# Fitting a minibinder to ribosomal protein bS16

The starting design is a 72-residue minibinder that rests two helices and its N-terminal loop against small ribosomal subunit protein bS16 from Anaeromyxobacter dehalogenans.

Target sequence: MAVVLRLSRAGTHKAPFYHVVATDSRNARDGKYLEDVGIYDPTKRPERIELKVERIEHWLKAGAKPSQTVAMILKRAAKAAAPAAPKA

Starting design: GDPRLDWAKMSPQDQEDLIDLFIDTVDYLLDNPGNESARELVEFIVAEFRRNGVPEYDPEVRRYMEEFERLQ

Backbone model:
């Protein structure tokens, strides 16, 4: 079984809204998935990215491959999440 | 910055997901042309589609890229 992280379309052509899901790479585009690990809404200002980071890390450590679209979203989320600088 | 996209290395499912995101967001912008976050996403995707030659062999992508150009 090869697991991928990909977008799952939840919105419409006039109201884009997506889930990030872990799914078996053999599943159909709109088929079943193993776990919902976040959302992406490109229409908010700024764009809304809400990720279950611990679940995503679990899947990545288990060998899941993020799609290039998801990799873009993960990189944007990491950039936006620059915290107040905690003391080391 | 945003990662570079390598269209030839994307699975058909990955390609389909990016096209859906692009088309849905362009359709949104037709009714909401002032949304800068959506516009910036589409600008990124358009630049990557052009760099990878996608409109040369995908007429639906080309048509939506032309729709977006009309919004500019």
């Amino acid at each position: 079984m090869a697991v991928v992280l990909r977008l799952s379309r939840a919105g419409t052509h006039k109201a884009p809204f997506y889930h990030v899901v872990a799914t078996d790479s053999r599943n159909a585009r709109d088929g079943k998935y193993l776990e919902d690990v976040g959302i992406y809404d490109p229409t908010k200002r700024p764009e809304r990215i809400e990720l279950k980071v611990e679940r995503i890390e679990h899947w990545l450590k288990a060998g899941a491959k993020p799609s290039q679209t998801v990799a873009m979203i993960l990189k944007r989320a990491a950039k936006a999440a620059a915290p107040a600088a905690p003391k080391a | 910055g945003d990662p570079r996209l390598d269209w030839a290395k994307m699975s058909p499912q990955d390609q389909e997901d990016l096209i859906d995101l692009f088309i849905d967001t362009v359709d949104y912008l037709l009714d909401n042309p002032g949304n800068e976050s959506a516009r910036e996403l589409v600008e990124f995707i358009v630049a990557e589609f052009r760099r990878n030659g996608v409109p040369e062999y995908d007429p639906e992508v080309r048509r939506y890229m032309e729709e977006f150009e009309r919004l500019q």

Binder helix 1 crosses target Tyr18 and pairs acidic side chains with target Arg6, Arg9, Lys14 and Arg29. Helix 2 meets target Tyr40, Pro42 and Met72, while the N-terminal loop follows the target helix from Gln68 to Arg76. All structures and outcomes here are predictions, with no measurements behind them.

Each trial makes substitutions in the template, the best binder so far, and is compared with it.

## Helix 1 and the basic surface

Trial 1. What follows from Pro3→Phe + Asp20→Gly + Asp24→Phe? Pro3 touches target Met72 and Lys75, Asp20 pairs with target Arg29, and Asp24 pairs with target Arg9 and hydrogen-bonds to Tyr18.

Result: Predicted affinity holds about level, and the template stays. Phe3 adds target Gln68 and Ala71, and Phe24 lies against target Pro16, Tyr18, Pro42 and Thr43. The added packing may offset the lost salt bridges.

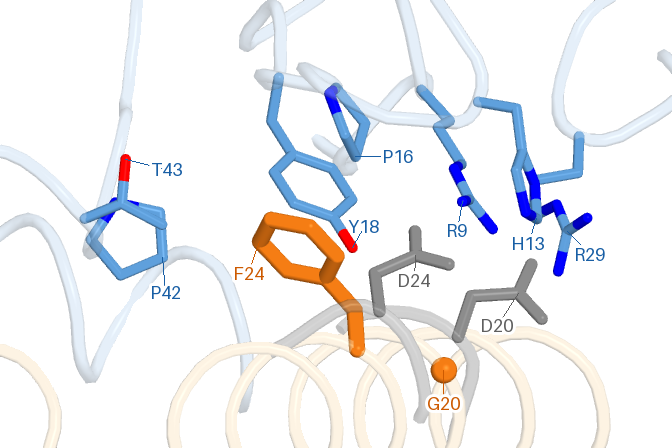
Asp24→Phe and Asp20→Gly, with old side chains gray, new ones orange, and target residues including Arg9, Tyr18 and Arg29 blue. Here and below, any dashes link polar atoms that lie close in one sampled model; the text follows the consensus of the predictions, so the two can differ.

Trial 2. Gln13 rests against target Arg6. What does Gln13→Asp do?

Result: Predicted affinity is about the same, so Gln13 remains. Asp13 forms a salt bridge with target Arg6, perhaps only repaying the cost of shedding water.

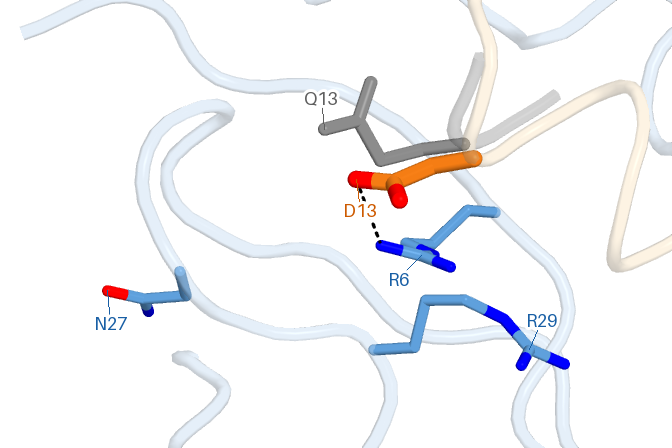
Gln13→Asp beside target Arg6, Asn27 and Arg29.

Trial 3. Asp14 touches target Ser67. How does Asp14→Glu fare?

Result: Predicted affinity rises, and Glu14 enters the template. It still touches target Ser67, while binder Leu5 now meets target Gln68. The longer acid may let the binder settle differently, but the contacts offer little explanation.

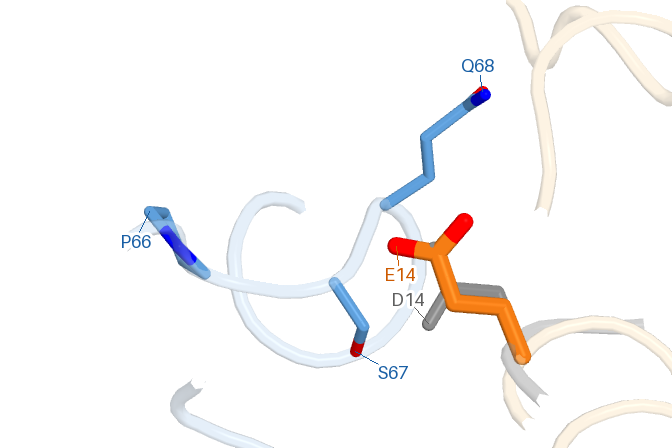
Asp14→Glu with target Pro66, Ser67 and Gln68.

Trial 4. In this template Pro3 touches target Met72, Asp17 grazes target Arg6, Leu7 and Arg29, and Tyr57 makes no lasting contact. What comes of Pro3→Phe + Asp17→Glu + Tyr57→Ser?

Result: Predicted affinity rises, and all three carry forward. Phe3 covers target Gln68, Ala71, Met72 and Lys75. Glu17 hydrogen-bonds to target Ser67, Thr69 and the Leu7 backbone, while Ser57 stays off the interface. The broad ring and the acid's extra reach are plausible contributors, though neither is isolated.

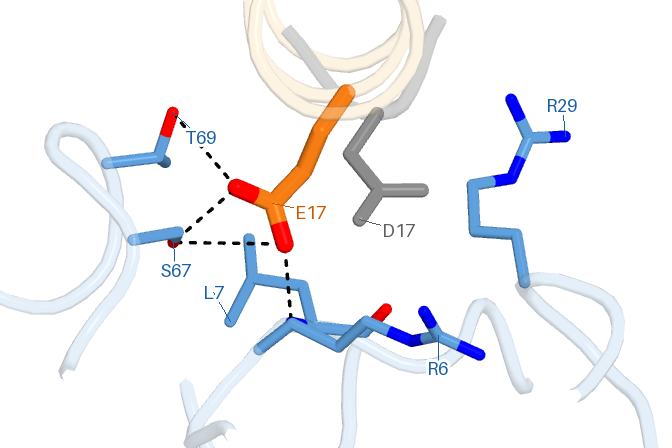
Asp17→Glu among target Arg6, Leu7, Arg29, Ser67 and Thr69.

## Helix 2 and the N-terminal region

Trial 5. The Gly1 backbone hydrogen-bonds to target Lys75, Lys9 brushes target Gln68, and Ser37 hydrogen-bonds to the target Lys44 backbone. How does Gly1→Gln + Lys9→Ala + Ser37→Asp compare?

Result: Predicted affinity falls sharply, and the template stays. Both hydrogen bonds disappear, and Asp37 bonds to the target Glu47 backbone instead. Either loss could matter, as could bringing two acids together.

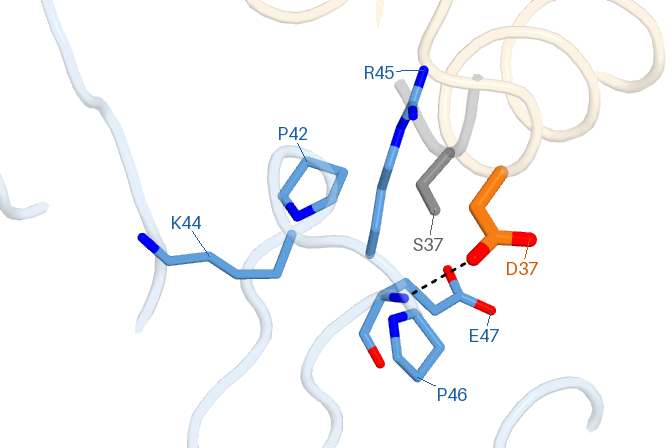
Ser37→Asp beside target Lys44, Arg45 and Glu47.

Trial 6. Leu41 nestles against target Tyr40, Pro42 and Met72. What does Leu41→Arg do?

Result: Predicted affinity falls, so Leu41 is kept. Arg41 hydrogen-bonds to target Tyr40 and pairs with Glu47, but leaves Pro42 and approaches Arg76. Charge repulsion and poorer nonpolar packing probably outweigh the new bonds.

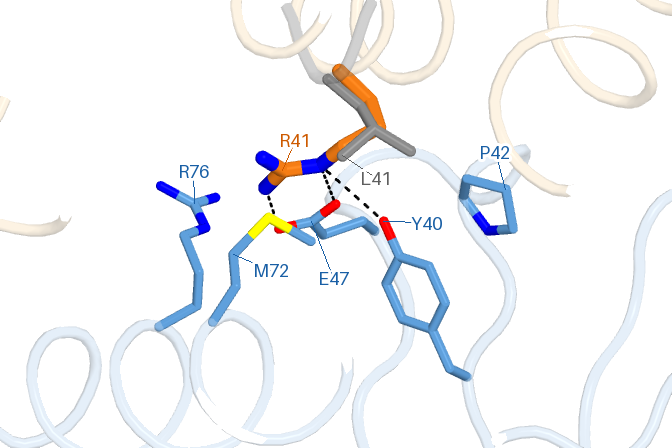
Leu41→Arg with target Tyr40, Pro42, Glu47, Met72 and Arg76.

Trial 7. Gln13 now has no consistent target partner. What about Gln13→Gly?

Result: Predicted affinity scarcely moves, leaving the template unchanged. Gly13 only skims target Arg29. Together with trial 2, this suggests that the side chain here matters little.

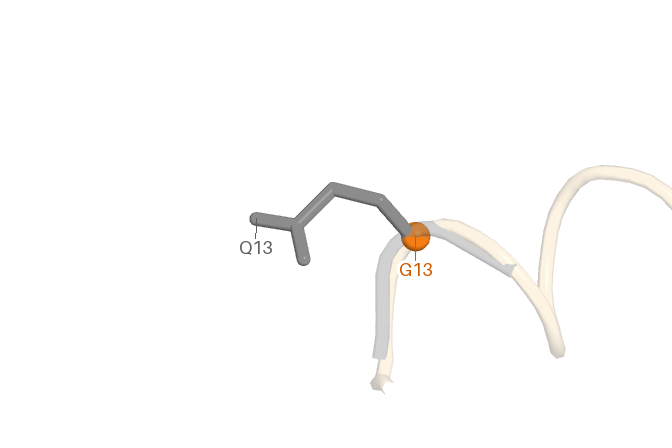
Gln13→Gly, with no target residue near enough to draw.

Trial 8. Met10 leans on target Gln68. What is the effect of Met10→Leu?

Result: Predicted affinity is essentially unchanged, and Met10 stays. Leu10 makes the same contact, so either nonpolar side chain seems to serve.

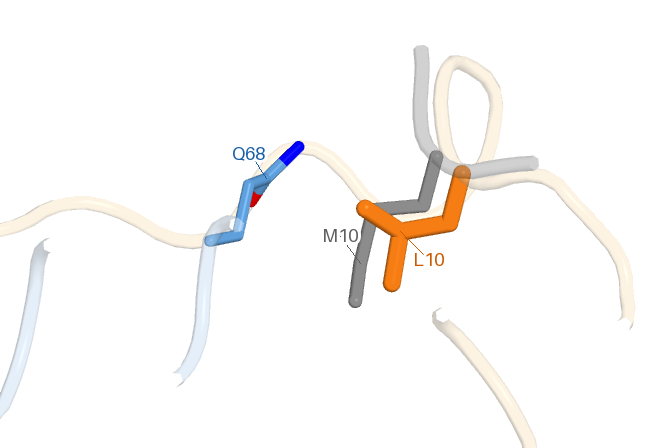
Met10→Leu against target Gln68.

Trial 9. Gly1 and Asp6 hydrogen-bond through their backbones to target Lys75 and Gln68, respectively. What follows from Gly1→Trp + Asp6→Asn?

Result: Predicted affinity falls steeply, and neither is kept. Asn6 retains its bond, while Trp1 spreads over target Tyr40, Met72, Ile73 and Arg76. Binder Leu41 loses target Met72 and binder Phe3 loses target Lys75, suggesting that the bulky ring displaces existing packing.

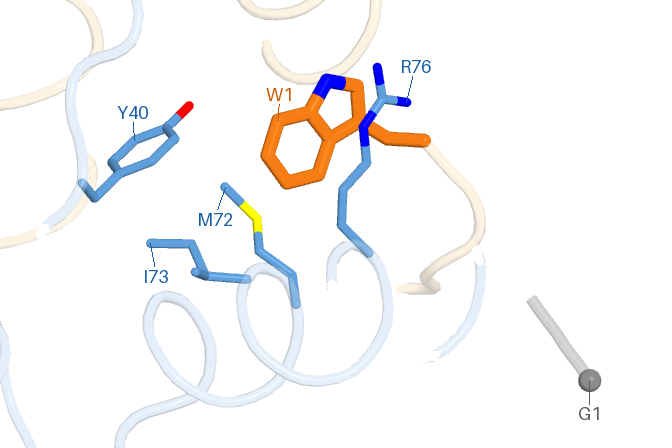
Gly1→Trp with target Tyr40, Met72, Ile73 and Arg76, the old binder laid onto the new pose.

## Along helix 1 and its flanks

Trial 10. Phe3 covers target Gln68, Ala71, Met72 and Lys75, and Asp31 pairs with target Lys14. How does Phe3→Lys + Asp31→Trp fare?

Result: A large fall in predicted affinity leaves the template in place. Lys3 keeps only target Met72, and Trp31 finds no regular partner. Reduced packing, a positive charge near target Lys75 and the missing salt bridge may each contribute.

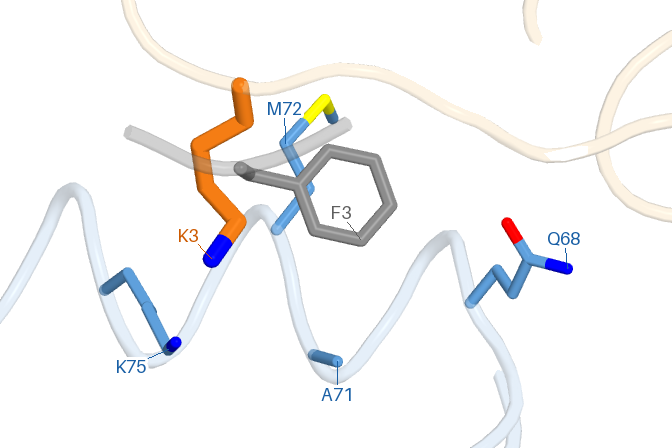
Phe3→Lys beside target Gln68, Ala71, Met72 and Lys75.

Trial 11. Glu14 now hydrogen-bonds to the target Gln68 backbone, and Glu17 to target Leu7, Ser67 and Thr69. What does Glu14→Thr + Glu17→Arg do?

Result: Predicted affinity falls far, and both glutamates stay. Thr14 hardly reaches the target, while Arg17 pairs with target Asp30 but sits near Arg29. The new salt bridge apparently cannot make up for the repulsion and the lost hydrogen bonds.

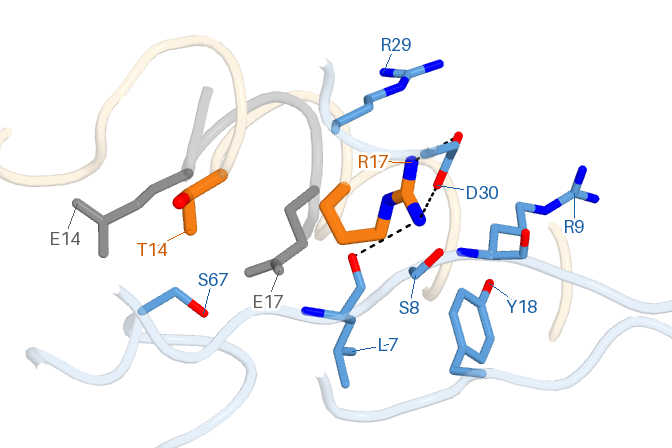
Glu17→Arg and Glu14→Thr with target Leu7, Arg9, Tyr18, Arg29, Asp30 and Ser67.

Trial 12. Leu21 lies against target Tyr18 and Tyr40, and Asp31 pairs with target Lys14. What comes of Leu21→Gln + Asp31→Leu?

Result: Predicted affinity falls sharply, and the pair is discarded. The variant cannot be placed reliably, so its contacts are unknown. A polar group facing the aromatic patch and the removal of an acid are both possible causes.

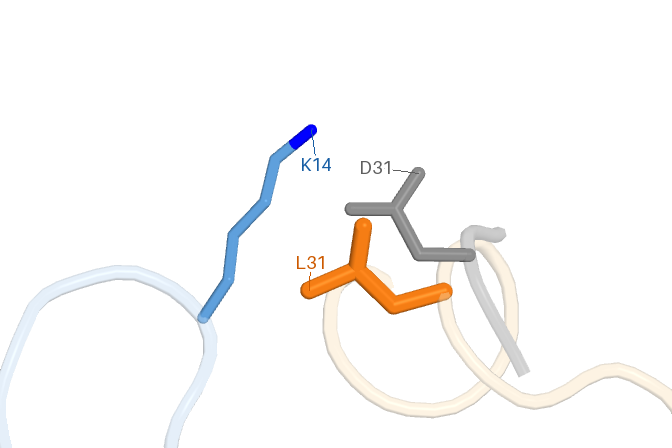
Asp31→Leu near target Lys14, the variant laid onto the earlier design's pose.

Trial 13. Arg4 grazes target Gln68, Asp20 pairs with target Arg29, and Asp24 bonds to target Arg9 and Tyr18. How does Arg4→Asn + Asp20→Ala + Asp24→Leu compare?

Result: Predicted affinity falls, and the template stands. Leu24 touches target Arg9, Pro16 and Tyr18, but both salt bridges vanish. Trial 1 tolerates losing the same acids, perhaps because its added phenylalanines supply more packing.

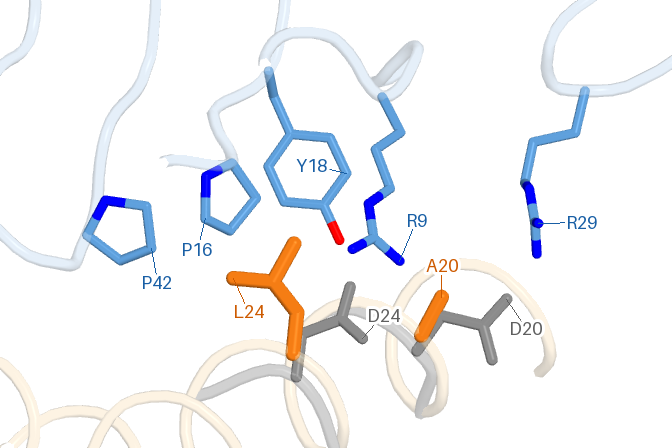
Asp24→Leu and Asp20→Ala with target Arg9, Pro16, Tyr18 and Arg29.

Trial 14. Phe3 covers the target helix around Met72, Glu17 bonds to target Leu7, Ser67 and Thr69, and Ser37 to the target Lys44 backbone. What about Phe3→Ile + Glu17→Asp + Ser37→Leu?

Result: Predicted affinity falls a long way, and none is adopted. Ile3 touches only target Met72 and Lys75, Asp17 turns to salt bridges with target Arg6 and Arg29, and Leu37 offers packing without a hydrogen bond. The cost may be shared among all three.

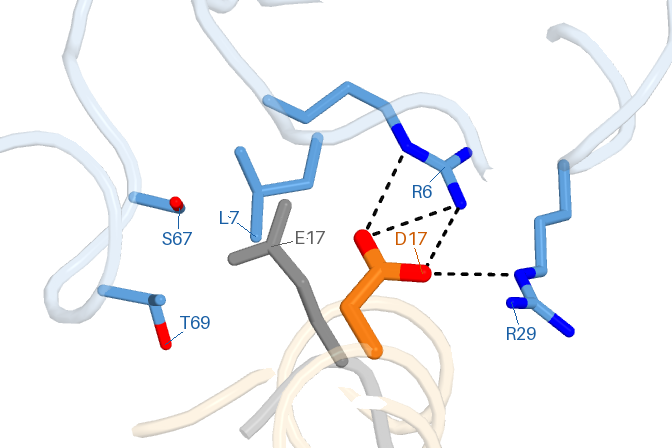
Glu17→Asp among target Arg6, Leu7, Arg29, Ser67 and Thr69.

Trial 15. Asp2 currently pairs with target Lys79, and Thr25 brushes target Pro16 and Pro42. What follows from Asp2→Pro + Thr25→Gln?

Result: Predicted affinity rises, and both join the template. Gln25 hydrogen-bonds to target Tyr18 and rests on Pro42, while Pro2 has no lasting contact. The longer amide may fill a gap and proline may stiffen the loop, but their effects are not separated.

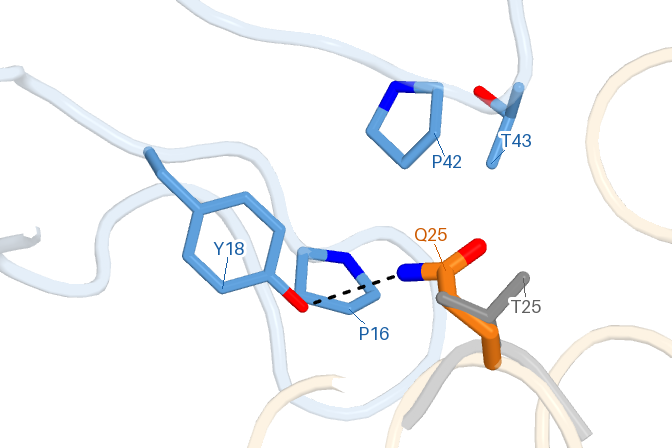
Thr25→Gln with target Pro16, Tyr18, Pro42 and Thr43.

Trial 16. Glu16 pairs with target Arg29, Leu18 skims target Thr69, and Ser37 bonds to the target Lys44 backbone. What does Glu16→Trp + Leu18→Thr + Ser37→Val do?

Result: Predicted affinity falls, so the template is retained. Trp16 finds no stable partner, Thr18 meets target Thr69, and Val37 touches target Arg45 and Glu47. Losing the serine hydroxyl may matter, as may placing β-branched residues in helices.

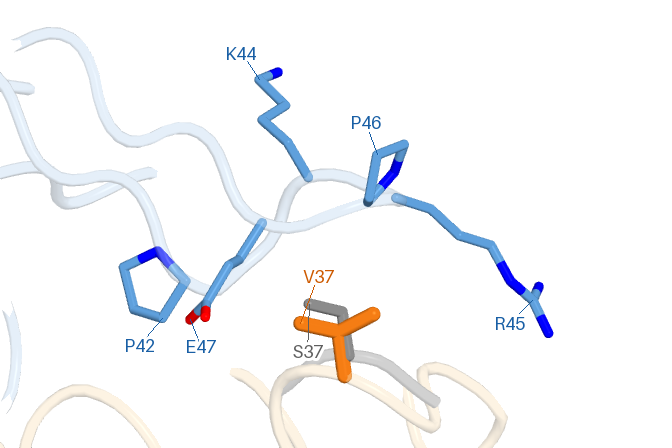
Ser37→Val beside target Lys44, Arg45 and Glu47.

Trial 17. Lys9 grazes target Gln68, Glu17 bonds to target Leu7, Ser67 and Thr69, and Gln25 to target Tyr18. How does Lys9→Ala + Glu17→Asp + Gln25→Thr fare?

Result: Predicted affinity falls, and none carries forward. Asp17 pairs with target Arg6, and Thr25 only brushes target Pro16 and Pro42. Both seem too short to make the hydrogen bonds they replace.

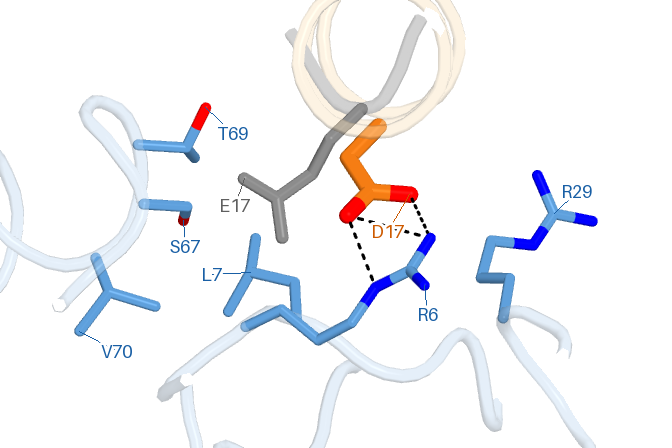
Glu17→Asp with target Arg6, Leu7, Arg29, Ser67 and Thr69.

Trial 18. Glu16 forms a salt bridge with target Arg29. What is the effect of Glu16→Gly?

Result: Predicted affinity stays about level, and Glu16 remains. Gly16 loses the contact, which may be dispensable because binder Asp20 also pairs with target Arg29.

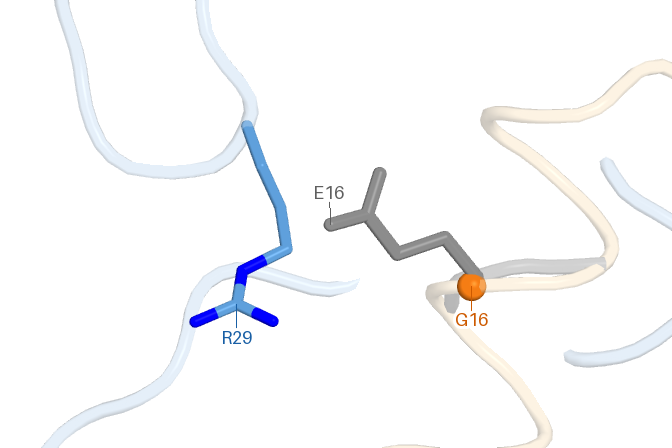
Glu16→Gly near target Arg29.

## The whole interface

The best design comes from trial 15 and carries Asp2→Pro + Pro3→Phe + Asp14→Glu + Asp17→Glu + Thr25→Gln + Tyr57→Ser. Its predicted affinity is far above that of the start, and its interface is modelled with confidence.

Final design: GPFRLDWAKMSPQEQEELIDLFIDQVDYLLDNPGNESARELVEFIVAEFRRNGVPESDPEVRRYMEEFERLQ

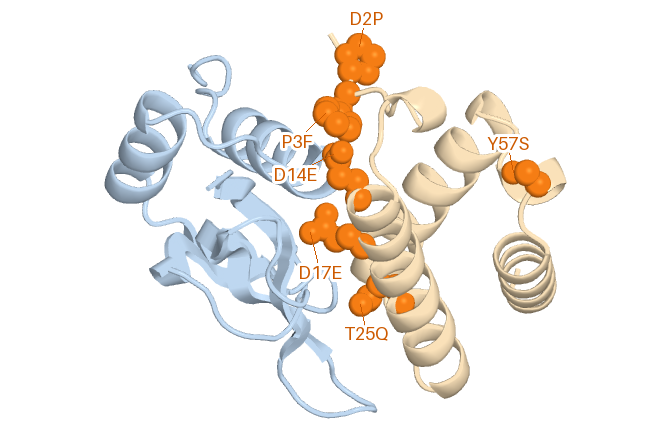
The final complex, with the target pale blue, the binder pale orange and side chains that differ from the start as orange spheres.

On binder helix 1, the predictions favor polar side chains with reach: Glu14 at target Ser67 and Gln68, Glu17 between target Leu7, Ser67 and Thr69, and Gln25 at target Tyr18. Of these, only Glu14 is tested alone. They favor nonpolar packing around target Met72, from Leu41 and probably an aromatic Phe3.

Combined substitutions also suggest keeping nonpolar Leu21, the Ser37 hydroxyl, and acids at binder positions 20, 24 and 31. Binder positions 10, 13 and 16 tolerate the single substitutions tried.

The predictions disfavor arginine at binder position 41 and, less certainly, positive charge at 3 or 17, a shorter acid at 17, and bulk at 1. Even on this basic surface, an added salt bridge does not by itself raise predicted affinity.